Fitting a minibinder to a bacterial cupin domain

An aspartate holds out a negative charge from a beta strand, on a surface it shares with two histidines, a tyrosine and several hydrophobic side chains. That surface belongs to our target, the C-terminal cupin domain of a bacterial type II phosphomannose isomerase, and a 71-residue minibinder lays its second and third helices across it. All structures and binding changes here are computed predictions, not measurements.

Target sequence: MDSGRRDRHHARRIPHTRPPLNREDTNRAGTRERGDRPWGYYLVLYEEEGCKVKRFLVRPGKRLSLQRHKYRAEHWHLVRGDALVTRDGEEIRMQAGQSLDIPLGAVHRIENVGQEDVVVIEVQSGTYLGEDDIERFEDDFGRV

Starting binder: DDDDEDEGGVVTEEDVAAAEARVRFMQLRIPVILKAGLGPRTLRSLLRSARRRLAKAQRRLARLRRRLRQQ

Predicted structure:
Amino acid sequence: MDSGRRDRHHARRIPHTRPPLNREDTNRAGTRERGDRPWGYYLVLYEEEGCKVKRFLVRPGKRLSLQRHKYRAEHWHLVRGDALVTRDGEEIRMQAGQSLDIPLGAVHRIENVGQEDVVVIEVQSGTYLGEDDIERFEDDFGRV
Amino acid sequence: DDDDEDEGGVVTEEDVAAAEARVRFMQLRIPVILKAGLGPRTLRSLLRSARRRLAKAQRRLARLRRRLRQQ
């Protein structure tokens, strides 16, 4: 007896405080939040008070700025690629399926050290999740 | 037991409060991860990691609370 892929049936969707539905069921495909960057881009997948989920992509040979956030911690889950993460001076190699926490105030950076795109699911938690909560210490692209 | 890496001093109320906040952040992200529209394999892997780290943080908080009480 093989059911193949037993689909989870659609969940009833009767939320009353949800943000507008996005990309998959609306003709407002360009309304999802995307940030283009010299190293790649990110997409905001979901956001509510105190938490934000982003998917970011880092192209081969690129890295983010060395940076710190004052009001948020982050959880990084590597979906694809081969990455080198700096966290408070420690270098940590990550491969697909691995996760890493970035505590509040930790100085961090991720670099794509492989040949394919690095894709990360980033879960942000904190009291303020605006994109302007960033202090850059080193940046390959002159944004310091 | 790898969770004893920070036993080098007096536990303060500030240490416990920081650990409580860490647990709260890790608790809050679980339902958000479930709502993010992730594919099944990515969701399963991320949830496993998030739940493991939450459990570790909860154990550390319990140890810090006990040490603070006993000082």
């Amino acid at each position: 007896m093989d059911s193949g892929r037993r689909d989870r049936h659609h969940a009833r969707r009767i939320p009353h405080t949800r943000p507008p539905l996005n990309r998959e069921d609306t003709n407002r495909a360009g309304t999802r939040e995307r940030g283009d960057r010299p190293w790649g881009y990110y997409l905001v997948l979901y956001e509510e008070e105190g938490c934000k989920v982003k998917r970011f992509l880092v192209r081969p040979g690129k890295r983010l700025s060395l940076q710190r956030h004052k009001y948020r911690a982050e959880h990084w889950h590597l979906v694809r690629g081969d990455a080198l993460v700096t966290r408070d001076g420690e270098e940590i190699r990550m491969q697909a399926g691995q996760s890493l926490d970035i505590p509040l105030g930790a100085v961090h950076r991720i670099e794509n050290v492989g040949q394919e795109d690095v894709v990360v699911i980033e879960v942000q938690s904190g009291t303020y999740l605006g994109e302007d909560d960033i202090e850059r210490f080193e940046d390959d692209f002159g944004r310091v | 037991d790898d969770d004893d890496e920070d036993e080098g001093g007096v536990v303060t109320e500030e240490d416990v409060a920081a650990a409580e906040a860490r647990v709260r952040f890790m608790q809050l992200r679980i339902p958000v991860i479930l709502k993010a529209g992730l594919g099944p394999r990515t969701l399963r892997s991320l949830l496993r990691s998030a739940r493991r780290r939450l459990a570790k943080a909860q154990r550390r908080l319990a140890r810090l609370r006990r040490r603070l009480r006993q000082q």

Each design makes one or more swaps in the parent, the best binder so far.

Q: Binder Lys35, on helix 2, rests against target Tyr46 and forms a salt bridge with target Glu48. Does K35T help or hurt?

A: It hurts predicted binding badly, and no reliable pose emerges. Threonine is short and uncharged, so it probably replaces neither contact.

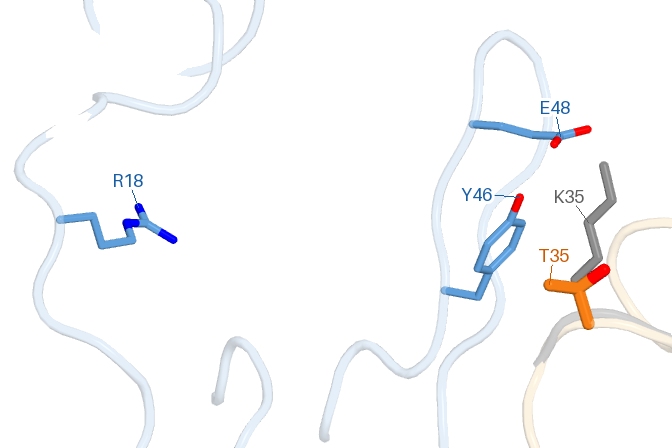
K35T near target Arg18, Tyr46 and Glu48, with the old side chain gray, the new one orange and target residues blue. Throughout, dashed lines are the polar contacts of just the one model drawn; the description keeps to bonds found in a majority of the models.

Q: Binder Arg22, on helix 2, pairs with target Asp101. Does R22L bind less well than the parent?

A: Yes, far less well in the prediction, with no convincing placement. Leucine cannot form the salt bridge, which may help secure the starting pose.

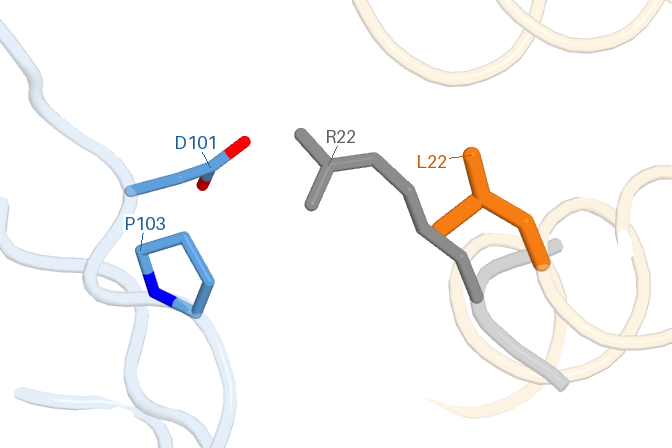
R22L beside target Asp101 and Pro103.

Q: Binder Ile33, on helix 2, touches target Val123. Is I33H an improvement?

A: No, it is a large predicted regression, and the complex becomes uncertain. A polar ring is probably a poor partner for hydrophobic valine.

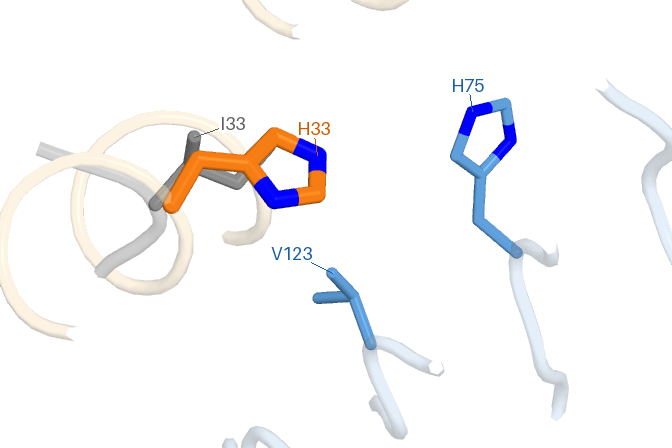
I33H laid onto the parent's pose, near target His75 and Val123.

Q: Binder Val32, on helix 2, nestles among target Tyr46, Glu48 and Cys51. Is the V32W version a better binder?

A: No, it is predicted to be much poorer and finds no dependable fit. Tryptophan likely needs more room than these neighbours allow.

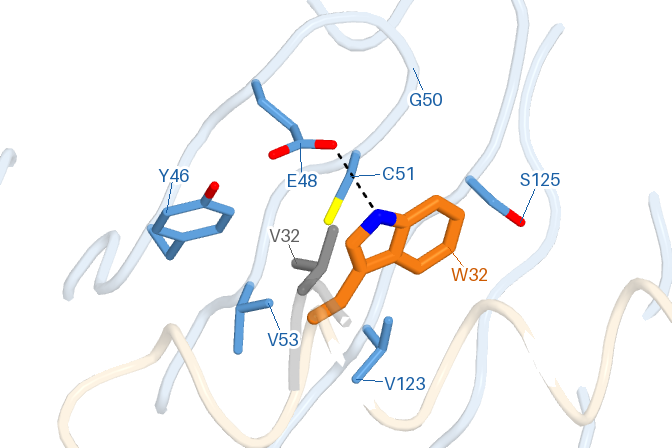
V32W among target Tyr46, Glu48, Cys51 and Val53.

Q: On binder helix 2, Phe25 leans on target Ser125, while Leu28 has no steady partner. What affinity change is expected for F25Y+L28K?

A: A large predicted decrease, with no trustworthy pose. The added hydroxyl or the added charge might be hard to accommodate, but their effects cannot be separated.

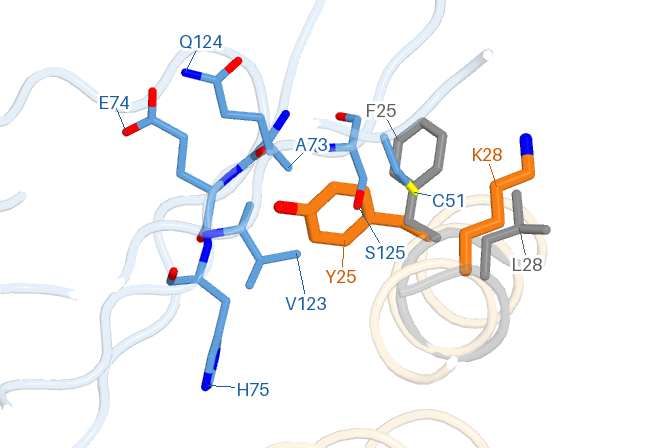
F25Y+L28K laid onto the parent's pose, near target Cys51, His75 and Ser125.

Q: Binder Val32 meets target Tyr46, Glu48 and Cys51, and binder Ile33 meets target Val123. Does V32M+I33V help or hurt?

A: It hurts modelled binding severely, leaving the placement unclear. Both positions stay hydrophobic, which suggests that shape matters too, though either swap could be responsible.

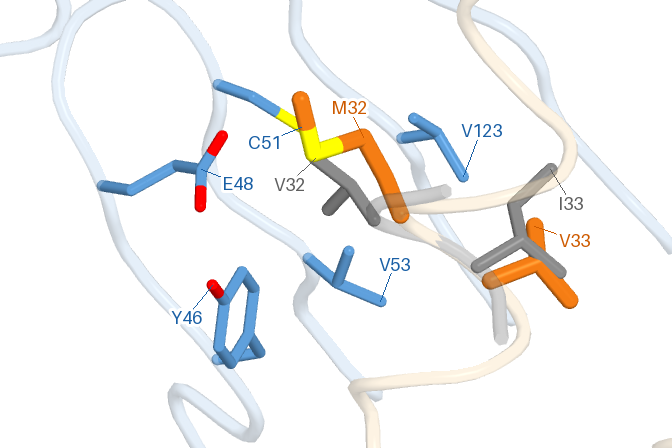
V32M+I33V with target Tyr46, Glu48, Cys51, Val53 and Val123.

Q: Binder Pro31 lies within helix 2 and makes no steady target contact. Does P31R bind less well than the parent?

A: No, it is predicted to bind better, and it becomes the parent. Arg31 has no steady contact either, but the pose shifts. Binder Thr42 now meets target Ile121, while binder Arg53 loses its packing against target Asp101. Proline lacks the backbone hydrogen that helices use for hydrogen bonding, so removing it plausibly lets this helix sit better.

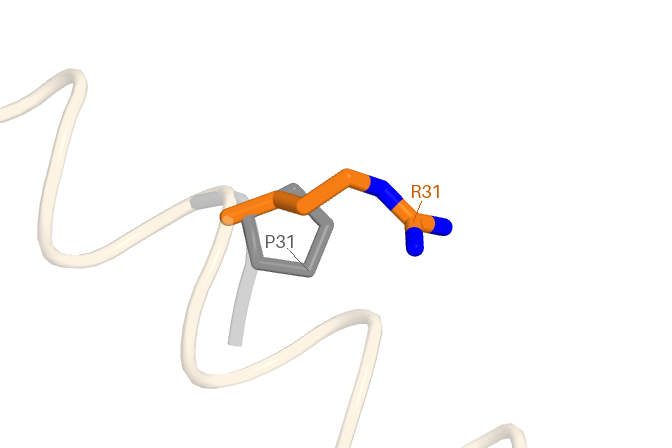
P31R, with no target residue near enough to draw.

Q: Binder Leu38, in the loop between helices 2 and 3, lies against target Ile121. Does L38K improve binding?

A: No, the computed result is a steep regression with no settled pose. Lysine probably brings a charge where hydrophobic contact is needed.

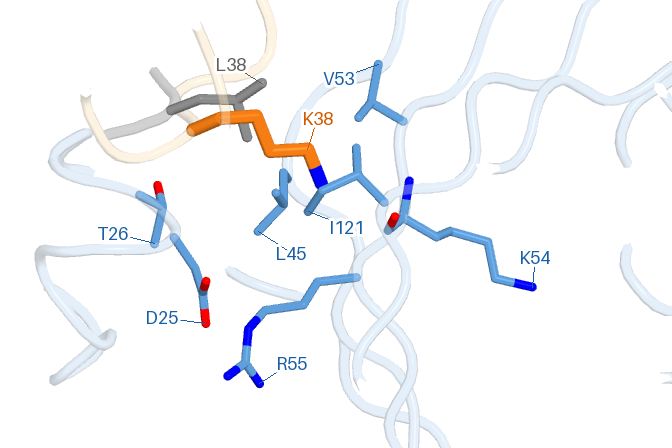
L38K laid onto the parent's pose, near target Val53, Arg55 and Ile121.

Q: Gly37 in the binder's loop shares a backbone hydrogen bond with target Asn27, and binder Leu46, on helix 3, touches target His77 and Ile121. Is G37Y+L46T a better binder than the parent?

A: No, it is a far poorer one in the prediction, and its position is uncertain. Tyrosine may restrict a turn that glycine permits, or threonine may leave a hydrophobic gap, or both.

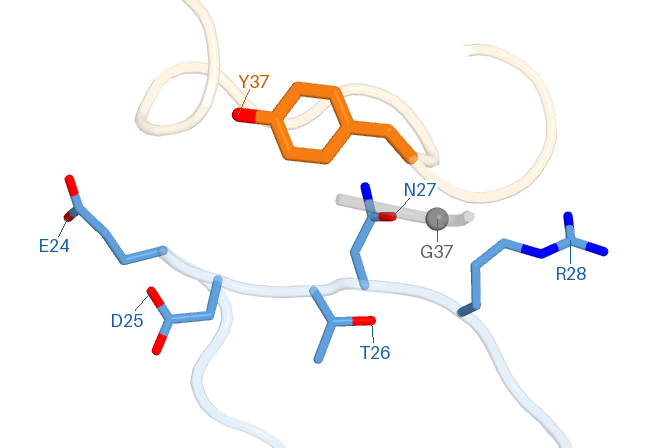
G37Y laid onto the parent's pose, beside target Glu24 through Arg28.

Q: Binder Ala36, at the end of helix 2, touches target Val53. What is the expected affinity change for A36W?

A: A sharp predicted decrease, without a credible pose. A spot that suits a methyl group probably cannot hold two fused rings.

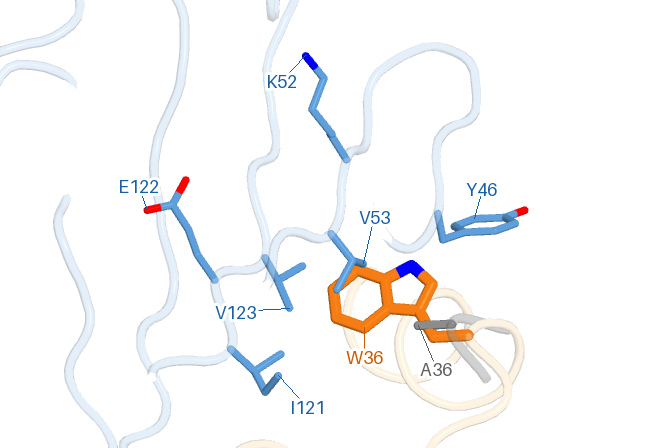
A36W laid onto the parent's pose, near target Tyr46, Val53 and Ile121.

Q: A36L puts leucine in place of that same alanine against target Val53. Does it help or hurt?

A: It hurts predicted binding greatly. Leucine reaches both Tyr46 and Val53 on the target, but binder Leu38 and Thr42 lose touch with target Ile121. The extra bulk seems to prop the neighbouring part of the binder away.

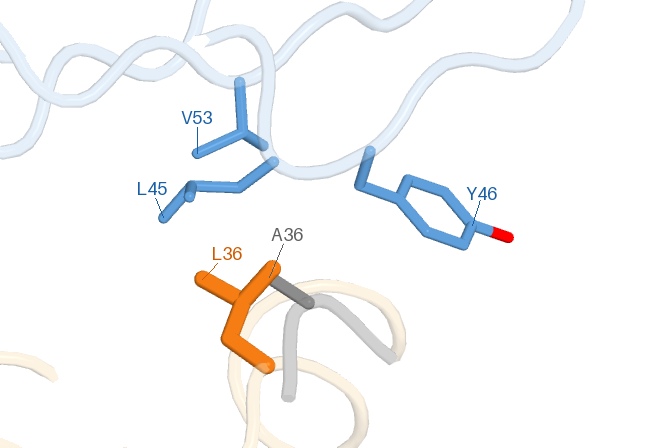
A36L beside target Leu45, Tyr46 and Val53.

Q: Does A36Y, which replaces the methyl facing target Val53 with an aromatic side chain, bind less well than the parent?

A: Yes, much less well as modelled, and no clear arrangement appears. All three larger residues fare badly here, which points to limited space.

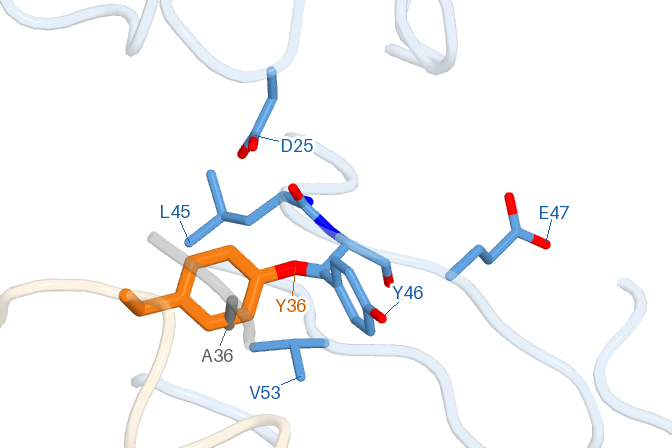
A36Y near target Leu45, Tyr46 and Val53.

Q: In the current parent, binder Leu28 touches target Cys51, and binder Leu46 touches target His77 and Ile121. Is L28M+L46N an improvement?

A: No, it is a major predicted regression with no reliable placement. Both designs that make binder position 46 polar do poorly, hinting that it needs a hydrophobic residue, although neither isolates that swap.

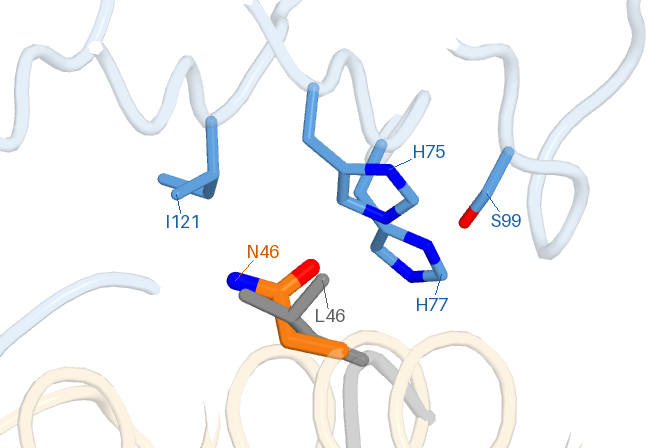
L46N laid onto the parent's pose, near target His75, His77, Ser99 and Ile121.

Q: Binder Arg22 has no steady contact in this parent, while binder Phe25 still leans on target Ser125. Is R22Y+F25T the better binder?

A: Yes, it is predicted to be, and both swaps carry forward. Tyr22 has no steady partner, and Thr25 only grazes target Ser125. Elsewhere, binder Leu28 gains contact with target Glu48 and Gly50, and binder Arg29 with target Val123. The helix may settle differently, but the swapped residues' own contacts do not explain the gain, and neither can take sole credit.

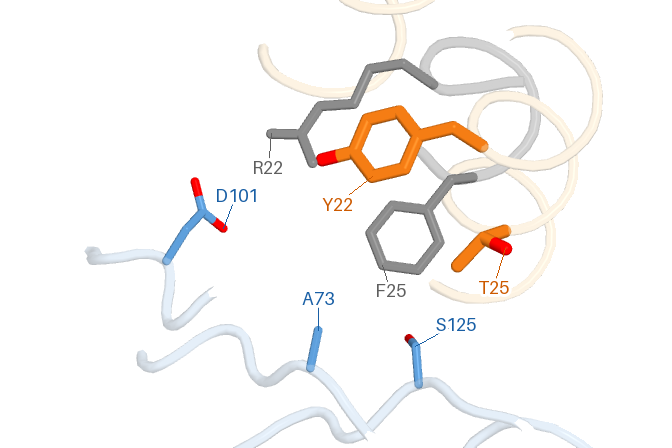
R22Y+F25T with target Ala73, Asp101 and Ser125.

Q: Binder Ser45, on helix 3, just brushes target His77. What affinity change is expected for S45A?

A: None to speak of in the prediction, so the parent stays. Alanine brushes the same histidine. Binder Arg31 gains a salt bridge to target Glu48, while binder Arg29 loses its packing against target His75 and its bridge to target Asp101. Binder Ser49 also loses a hydrogen bond to target His75. These changes may offset one another, and the hydroxyl appears dispensable.

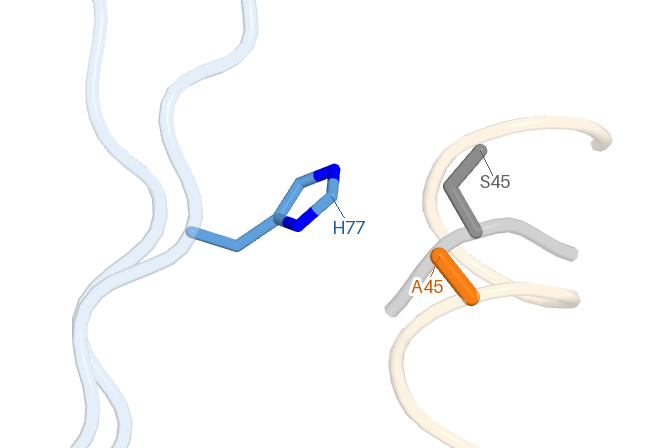
S45A beside target His77.

Q: Binder Arg29, on helix 2, lies against target His75 and Val123, hydrogen bonds to that histidine and forms a salt bridge with target Asp101. Does R29V help or hurt?

A: It helps predicted binding and is kept. Valine still touches target His75 and Val123. Binder Tyr22 now rests against target Asp101 and hydrogen bonds to it, and binder Met26 reaches target His75. In exchange, binder Leu28 loses target Glu48 and Gly50, and binder Val32 loses target Glu48. A compact hydrophobic residue probably fills this spot well while leaving room for tyrosine to reach the aspartate.

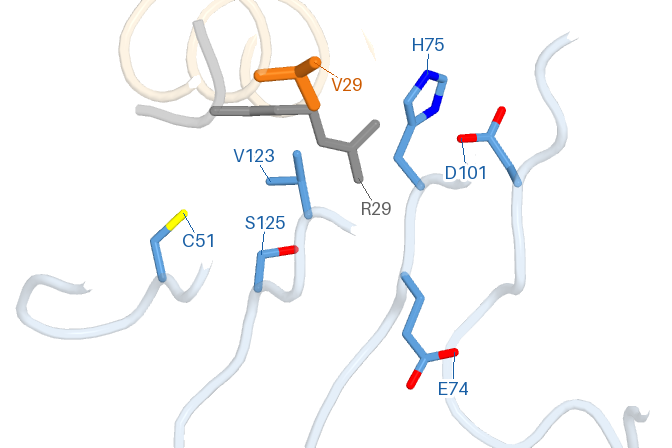
R29V among target His75, Asp101 and Val123.

The best design overall carries R22Y+F25T+R29V+P31R. It is predicted to bind far better than the start, and its interface is modelled with confidence.

Final binder: DDDDEDEGGVVTEEDVAAAEAYVRTMQLVIRVILKAGLGPRTLRSLLRSARRRLAKAQRRLARLRRRLRQQ

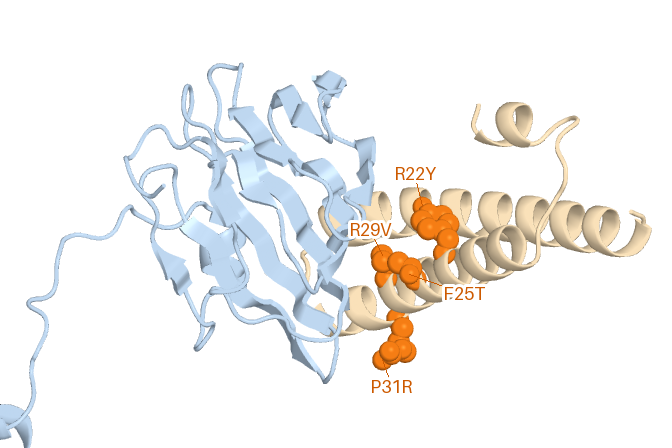
The final complex, with the target pale blue, the binder pale orange and side chains that differ from the start as orange spheres.

So what does this target want? The predictions favor a closely fitted hydrophobic centre carried on a proline-free helix 2. Binder Val29 meets target His75 and Val123, binder Val32 meets target Tyr46, Cys51 and Val53, and binder Ala36 stays small against target Val53. Binder Met26 and Leu28 extend that patch, while binder Leu38, Thr42 and Leu46 gather around target Ile121.

Around the centre, they favor polar and charged partners. Binder Tyr22 and Arg53 engage target Asp101, binder Ser49 and Arg53 hydrogen bond to target Ser99, and binder Arg31 pairs with target Glu48. The long side chain of binder Lys35 lies against target Tyr46. Binder Ser45 hydrogen bonds to target His77 in the final model, though alanine does about as well in an earlier parent.

The predictions argue against bulky residues at binder positions 32 and 36, histidine at 33, threonine at 35 and lysine at 38, and less certainly against polar residues at 46. They also favor judging a swap by the whole interface: leucine at 36 adds a contact and fares far worse, while valine at 29 gives up a salt bridge and fares better.